The target was a peptidase dimerization domain-containing protein from Clostridioides difficile.

Target sequence: MVVETFGKPAHSANPEKGVNAVYKMASVIQKIQQLVPPTHPVLGDGILVLTDIKSSPYPGASVVPDYCKATFDRRLLVGETREGVLAPIQALLDEMMKEDPELNAKVSYA

Starting nanobody binder, numbered sequentially: EVQLVESGGGLVQAGGSLRLSCVASGIIAGLNILAWYRQPPGNERDWVATIYRTSAHYADSVKGRFTVSRDNAKNTLYLQMNSLEPEDTATYYCWDWNNGIWGQGTLVTVSS

The two are predicted to dock like this:
């Protein structure tokens, strides 16, 4: 599962002129983490795990980054479908974007 | 501990409406991500709709016809199904993602 945030580049000396995709991703990751991971009495924890985060440009120096990508391992429970596991994260992102007009994010497989 | 019980299924003619309910028997946090799935006869379980807070997402096959909602005070998830088609015939299950729990299902049969 992949989550992407999109920003607006700027020189880091004038961060208010940009939208920092890394800070937006940090907010998204914290919200995903606040969702109590599905705990199954038999299957245990670890069904949704953040495995990587990378910004663009990389490495960035003196630049407000305009792109960030995070990868998650998402294990399907019995009876779940791929569309069904994306929808919760899409709904979370929709709520966040209603609250923050500068947040531009999407979730996908691949 | 937490159990989900669906109700409201039945026989309905094409073009009709039904409202399904899913009642939790335990404490559900108001921030749980809740969903409806359905299993047509002889087929695999398909995702129908998901709700988190005020945001809802729907499968393409039900957009504009089905509405998911929740009443946190009653620990109840609803599915309003309008303009029903024979292809909507299935056992409908509610799903609580945070608890990893399925309901037992309620059968909806749409006759032509």
């Amino acid at each position: 599962m992949v989550v992407e945030t999109f920003g607006k580049p700027a020189h880091s000396a004038n961060p208010e002129k940009g939208v920092n995709a890394v800070y937006k991703m940090a907010s998204v990751i914290q919200k995903i983490q606040q969702l109590v991971p599905p705990t199954h009495p038999v299957l245990g924890d670890g069904i949704l795990v953040l495995t990587d985060i990378k910004s663009s440009p990389y490495p960035g120096a003196s630049v407000v980054p305009d792109y960030c990508k995070a990868t998650f391992d998402r294990r399907l429970l019995v009876g779940e479908t791929r569309e069904g596991v994306l929808a919760p994260i899409q709904a979370l992102l929709d709520e966040m974007m209603k609250e923050d007009p500068e947040l531009n994010a999407k979730v996908s497989y691949a | 501990e937490v159990q989900l019980v669906e109700s409201g299924g039945g026989l309905v003619q094409a073009g009709g409406s039904l409202r399904l309910s899913c009642v939790a028997s335990g404490i559900i946090a108001g921030l749980n991500i809740l969903a409806w799935y359905r299993q047509p006869p002889g087929n695999e379980r398909d995702w129908v709709a998901t709700i988190y807070r005020t945001s809802a997402h729907y499968a393409d096959s039900v957009k504009g016809r089905f509405t998911v909602s929740r009443d946190n005070a009653k620990n109840t998830l609803y599915l309003q199904m309008n303009s029903l088609e024979p292809e909507d015939t299935a056992t409908y299950y509610c799903w609580d993602w945070n608890n990893g729990i399925w309901g037992q299902g309620t059968l909806v049969t749409v006759s032509s």

All structures and binding changes described here were computed, not measured in the laboratory.

The first variant, Leu34Met with His57Tyr, left predicted binding about the same. Binder position 34, in CDR1, made no steady target contact with either side chain. In CDR2, tyrosine reproduced the histidine's packing on target Gln90 and Ala91 and its hydrogen bond to Asp94, though not its bond to the Ala91 backbone. The starting sequence was retained.

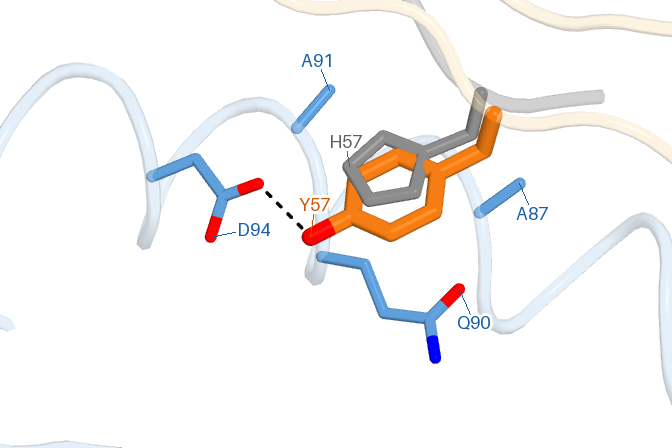
His57Tyr beside target Gln90, Ala91 and Asp94, with the old side chain gray, the new one orange and target residues blue. The close-ups each come from a single predicted structure, whose polar contacts are dashed; some don't hold up in repeat predictions, and the text doesn't count them.

Thr50Lys with His57Gly was strongly disfavored by the calculation, and no reliable complex emerged. In CDR2, Thr50 had rested against Ala87 and Pro88 of a target helix. A long, charged lysine probably suited that nonpolar patch poorly, while glycine removed the ring at binder position 57. Either change could have been responsible.

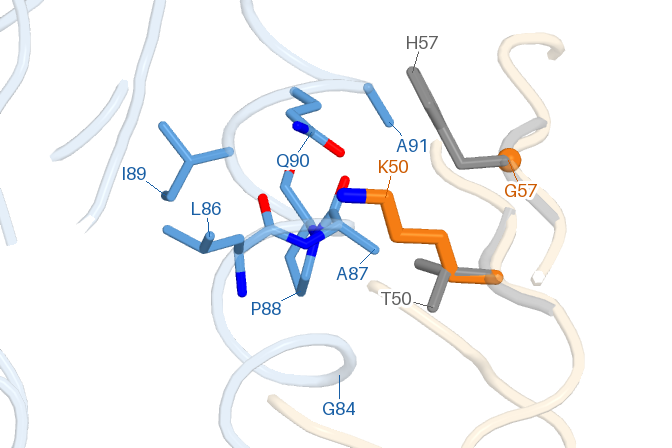
Thr50Lys and His57Gly, laid onto the earlier pose, near target Ala87, Pro88, Gln90 and Ala91.

Leu34Met with Thr54Ser was predicted to boost binding. The binder's Met34 again made no steady contact. Ser54, in CDR2, kept the threonine's backbone hydrogen bond to target Glu95 and its bonds to Glu95 and Lys98, as another small hydroxyl residue might. These unchanged contacts did not explain the gain. This variant became the best design so far.

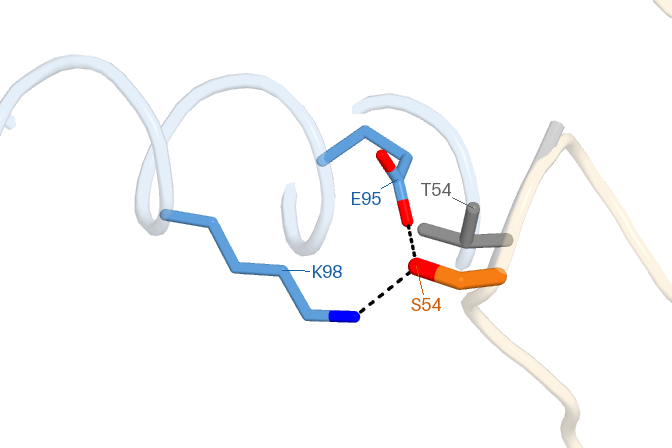
Thr54Ser with target Glu95 and Lys98.

The calculation disfavored the combination of Arg53Thr, Ser55Phe and Asn99Ser. In CDR2, Thr53 hydrogen-bonded to target Glu95 but gave up the arginine's salt bridge with Glu99. Phe55 lay against the helix without the serine's hydrogen bonds to Glu95 and Lys98, and neighboring Ser54 lost its bonds too. Binder position 99, in CDR3, only grazed the target. Added packing apparently could not replace the polar network.

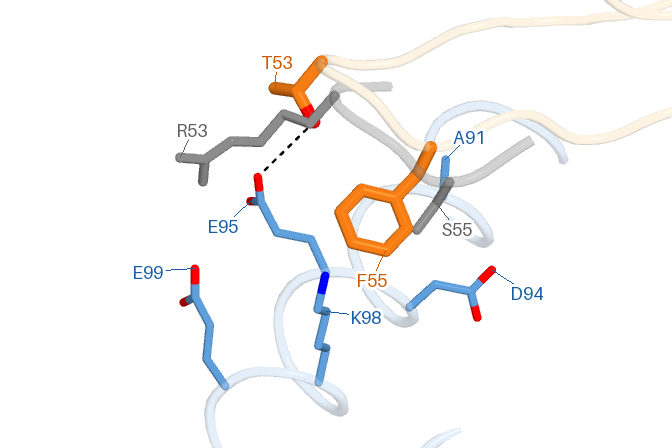
Ser55Phe and Arg53Thr near target Ala91, Asp94, Glu95, Lys98 and Glu99.

Ser55Ile with Asn99Gly was predicted to diminish binding. Isoleucine packed on target Ala91, Asp94 and Glu95, but binder positions 54 and 55 again lost their hydrogen bonds. Gly99 stayed peripheral, although binder Trp97 gained a bond to the backbone of target Val36. The recurring pattern suggested that a bulky, nonpolar residue at 55 disturbed the loop's fit.

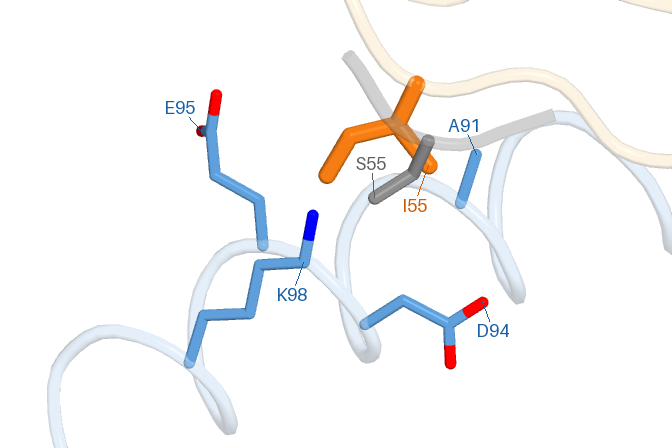
Ser55Ile near target Ala91, Asp94, Glu95 and Lys98.

Pairing Gly30Glu with His57Tyr sharply diminished predicted binding. Neither residue at CDR1 position 30 contacted the target steadily, and Tyr57 preserved the histidine's interactions while adding packing on target Asp94. The contacts offered no explanation. Glycine permits unusual backbone angles, so its replacement may have strained CDR1 in this sequence.

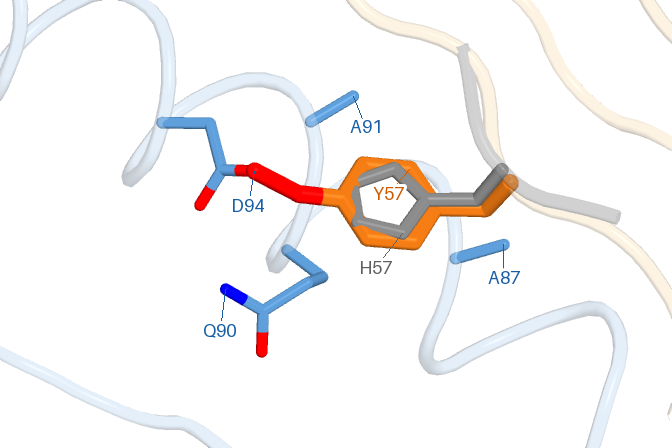
His57Tyr with target Ala87, Gln90, Ala91 and Asp94.

Tyr52Ser with Gly100Ala was heavily disfavored by the calculation and yielded no dependable binding pose. The CDR2 tyrosine had covered target Ala91, Leu92 and Glu95, a surface too broad for serine to span. Because Gly100 in CDR3 had only brushed the target, losing the ring was the likelier cause, though the two were not tested separately.

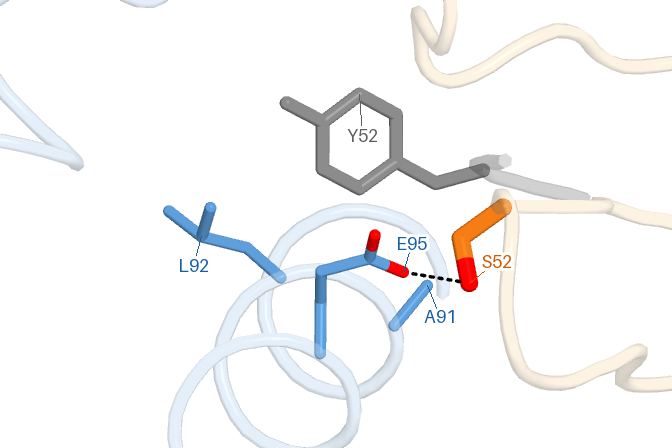
Tyr52Ser beside target Ala91, Leu92 and Glu95.

Binding was predicted to diminish with Arg53Pro and Trp95Asn. Pro53 still touched target Glu95, but the Glu99 salt bridge disappeared, as did Ser54's backbone bond to Glu95 and Ser55's packing on Ala91. Proline's constrained backbone may have reshaped CDR2. In CDR3, binder Trp95 had packed on target Leu77 and Glu80, whereas the smaller asparagine found no steady partner.

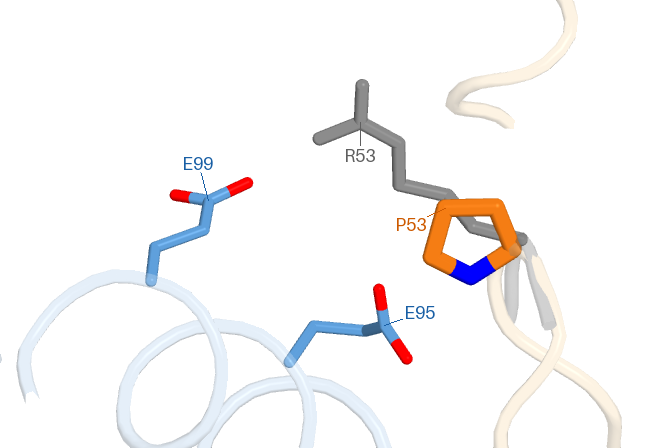
Arg53Pro with target Glu95 and Glu99.

Arg53Leu with Ala59Thr made little difference to the calculation, and neither was kept. Leucine maintained packing on target Glu95 without the salt bridge to Glu99, suggesting that this ion pair was dispensable. At the end of CDR2, Thr59 lost only the alanine's glancing contact with target Glu83.

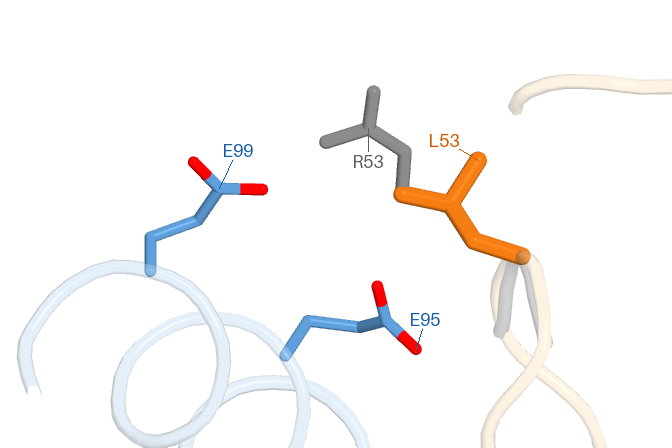
Arg53Leu with target Glu95 and Glu99.

Predicted binding was also essentially unchanged by Ser54Thr, Ala56Ile and Trp97Phe, which were not carried forward. Threonine made the same hydrogen bonds as serine, and CDR2 position 56 remained out of steady contact. In CDR3, Phe97 kept the tryptophan's packing on target Val36 and Pro88 and added Leu35, so either aromatic ring seemed to suit this hydrophobic patch.

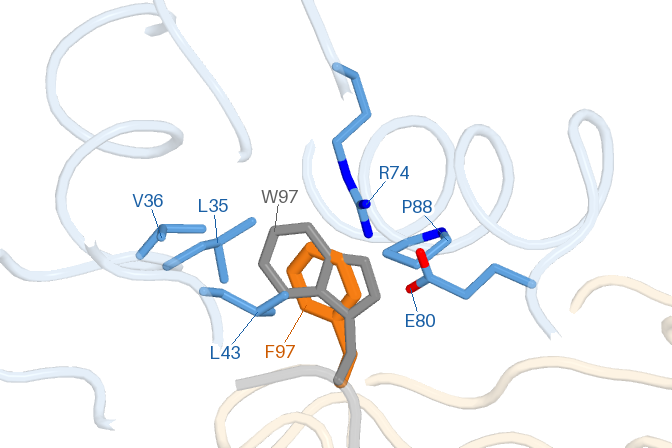
Trp97Phe near target Leu35, Val36 and Pro88.

Ala29Leu, Gly30Glu and His57Tyr together were favored by the calculation. Neither CDR1 residue touched the target steadily. Tyr57 extended the histidine's packing to target Ala87 and Asp94 while keeping the Asp94 hydrogen bond, and binder framework residue Glu44 gained a hydrogen bond to target His40 and packing on Val78. Only Ala29Leu distinguished this variant from the strongly disfavored Gly30Glu and His57Tyr pair, so the leucine made the difference in this setting, perhaps through loop conformation. All three mutations entered the best design so far.

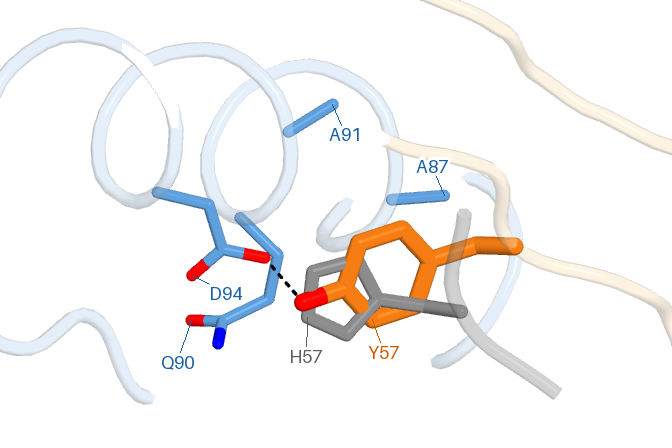
His57Tyr against target Ala87, Gln90, Ala91 and Asp94.

A large loss of binding was predicted for Arg53Tyr, Ser54Arg and Tyr57His. Tyr53 still packed on target Glu95, but Arg54 only skimmed Glu95 and Lys98, with none of the serine's hydrogen bonds. Its length and positive charge may have been awkward beside the lysine. His57 kept its bond to target Asp94 but covered less of the helix.

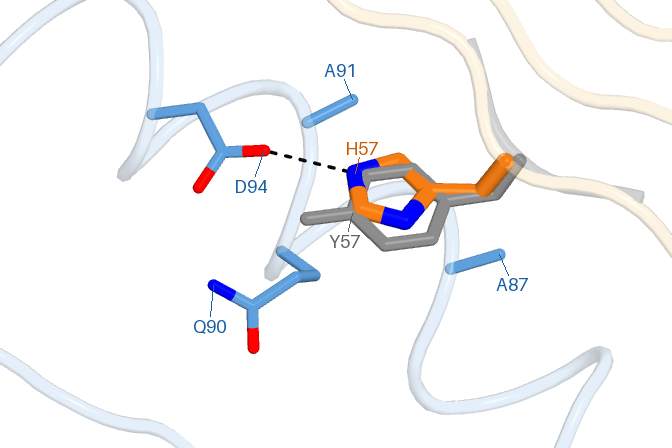
Tyr57His beside target Ala87, Gln90, Ala91 and Asp94.

The CDR3 mutations Asn98Arg and Asn99Thr were disfavored by the calculation. Both asparagines had been marginal to the interface. Binder Arg98 gained packing on target Gln34 and a backbone-to-backbone hydrogen bond with Leu35, while Thr99 made no steady contact. However, binder Trp95 lost the packing it now had on target Pro37 and Pro38, and Glu44 lost its bond to His40. The new contacts seem to have displaced more useful ones.

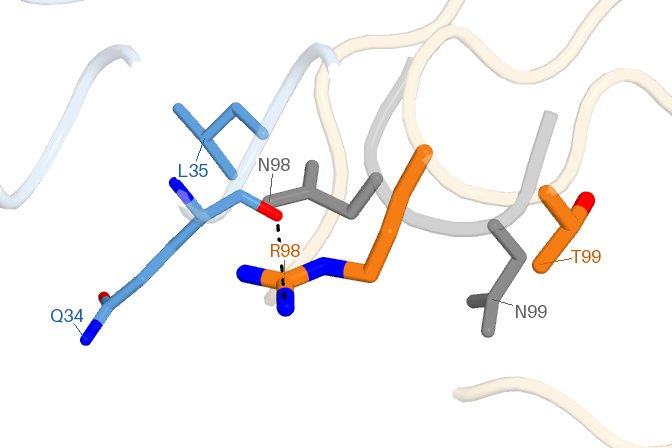
Asn98Arg and Asn99Thr near target Gln34 and Leu35.

Tyr52Asn with Ser55Leu was predicted to diminish binding greatly, and the binder could not be placed with confidence. The mutations removed both the ring covering target Ala91, Leu92 and Glu95 and the hydroxyl that bonded to Glu95. Earlier substitutions at each position had appeared in disfavored variants, so both may have contributed.

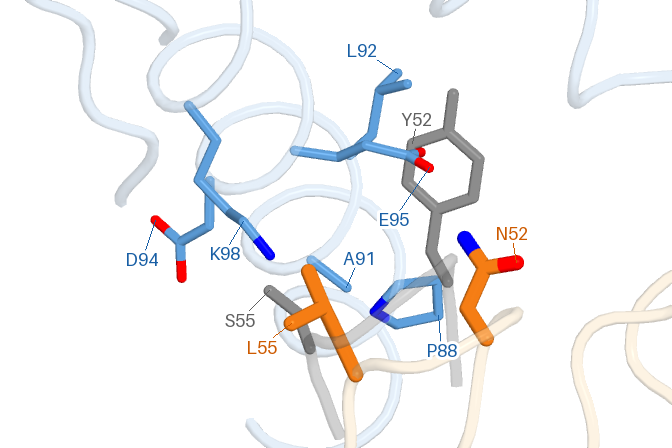
Ser55Leu and Tyr52Asn near target Ala91, Leu92, Glu95 and Lys98.

For Thr50Met with Ser54Tyr, the calculation predicted diminished binding. Methionine preserved the packing on target Ala87 and Pro88, but Tyr54 had no steady contact, and Ser55 lost its hold on Ala91 and Glu95. New interactions, including a salt bridge from binder Arg53 to target Glu95 and a bond from Ser55 to Lys98, evidently did not compensate.

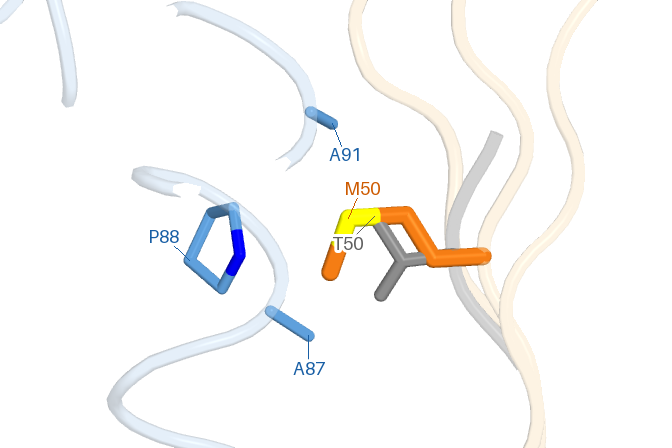
Thr50Met with target Ala87, Pro88 and Ala91.

Tyr52Trp with Arg53Leu was strongly disfavored by the calculation. Both new residues packed on the same target residues as before, and the loss of binder Glu44's bond to target His40 hardly explained so large a drop. Since Arg53Leu had been tolerated in an earlier background, suspicion fell on the tryptophan, whose larger ring may have fitted the helix less well.

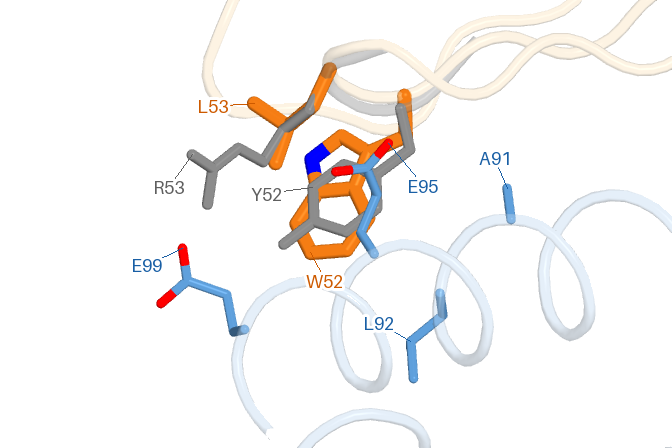
Tyr52Trp and Arg53Leu near target Ala91, Leu92, Glu95 and Glu99.

Ser54Glu with Trp95Tyr was predicted to boost binding. Binder Tyr95 kept the packing on target Pro38 and exchanged packing on Pro37 for hydrogen bonds to the Val36 and Pro37 backbone, plausibly through its hydroxyl. Glu54 retained the backbone bond to target Glu95 but lost the serine's other bonds to Glu95 and Lys98, and Tyr57 no longer packed on Asp94. The new bonds to the target loop offered a likely explanation, though neither mutation was tested alone. Both were kept.

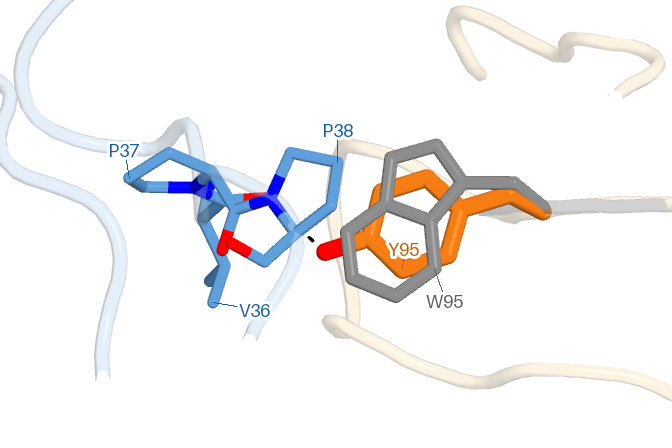
Trp95Tyr with target Val36, Pro37 and Pro38.

This last variant was the best overall, with a confidently modelled interface and far stronger predicted binding than the start. It carried Ala29Leu, Gly30Glu, Leu34Met, Thr54Glu, His57Tyr and Trp95Tyr.

Final sequence: EVQLVESGGGLVQAGGSLRLSCVASGIILELNIMAWYRQPPGNERDWVATIYRESAYYADSVKGRFTVSRDNAKNTLYLQMNSLEPEDTATYYCYDWNNGIWGQGTLVTVSS

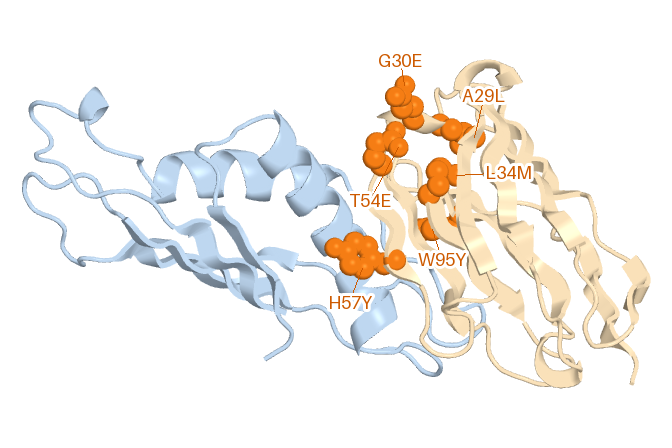
The final complex, with the target pale blue, the binder pale orange and side chains that differ from the start shown as orange spheres.

The predictions favored a binder that engaged both the target helix from Glu83 to Glu99 and the loop from Leu35 to His40. Along the helix, binder Ile33, Trp47 and Thr50 supplied packing around target Ala87 and Pro88. Tyrosine was preferred at binder position 52, and position 57 suited a ring able to hydrogen-bond to target Asp94. Serine at 55 and a backbone bond from 54 held target Glu95. Position 54 accepted serine, threonine or glutamate, and the salt bridge from 53 appeared optional.

At the target loop, the calculations favored an aromatic residue at binder position 97 and, in the final pairing, tyrosine at 95, supported by framework Glu44, Arg45 and Trp102. Away from the interface, Glu30 was favored only alongside Leu29. The changes to avoid, all inferred from combined mutations, were replacing Tyr52, putting bulky hydrophobic residues at 55, and introducing lysine at 50, proline at 53, arginine or tyrosine at 54, glycine at 57, asparagine at 95 or arginine at 98.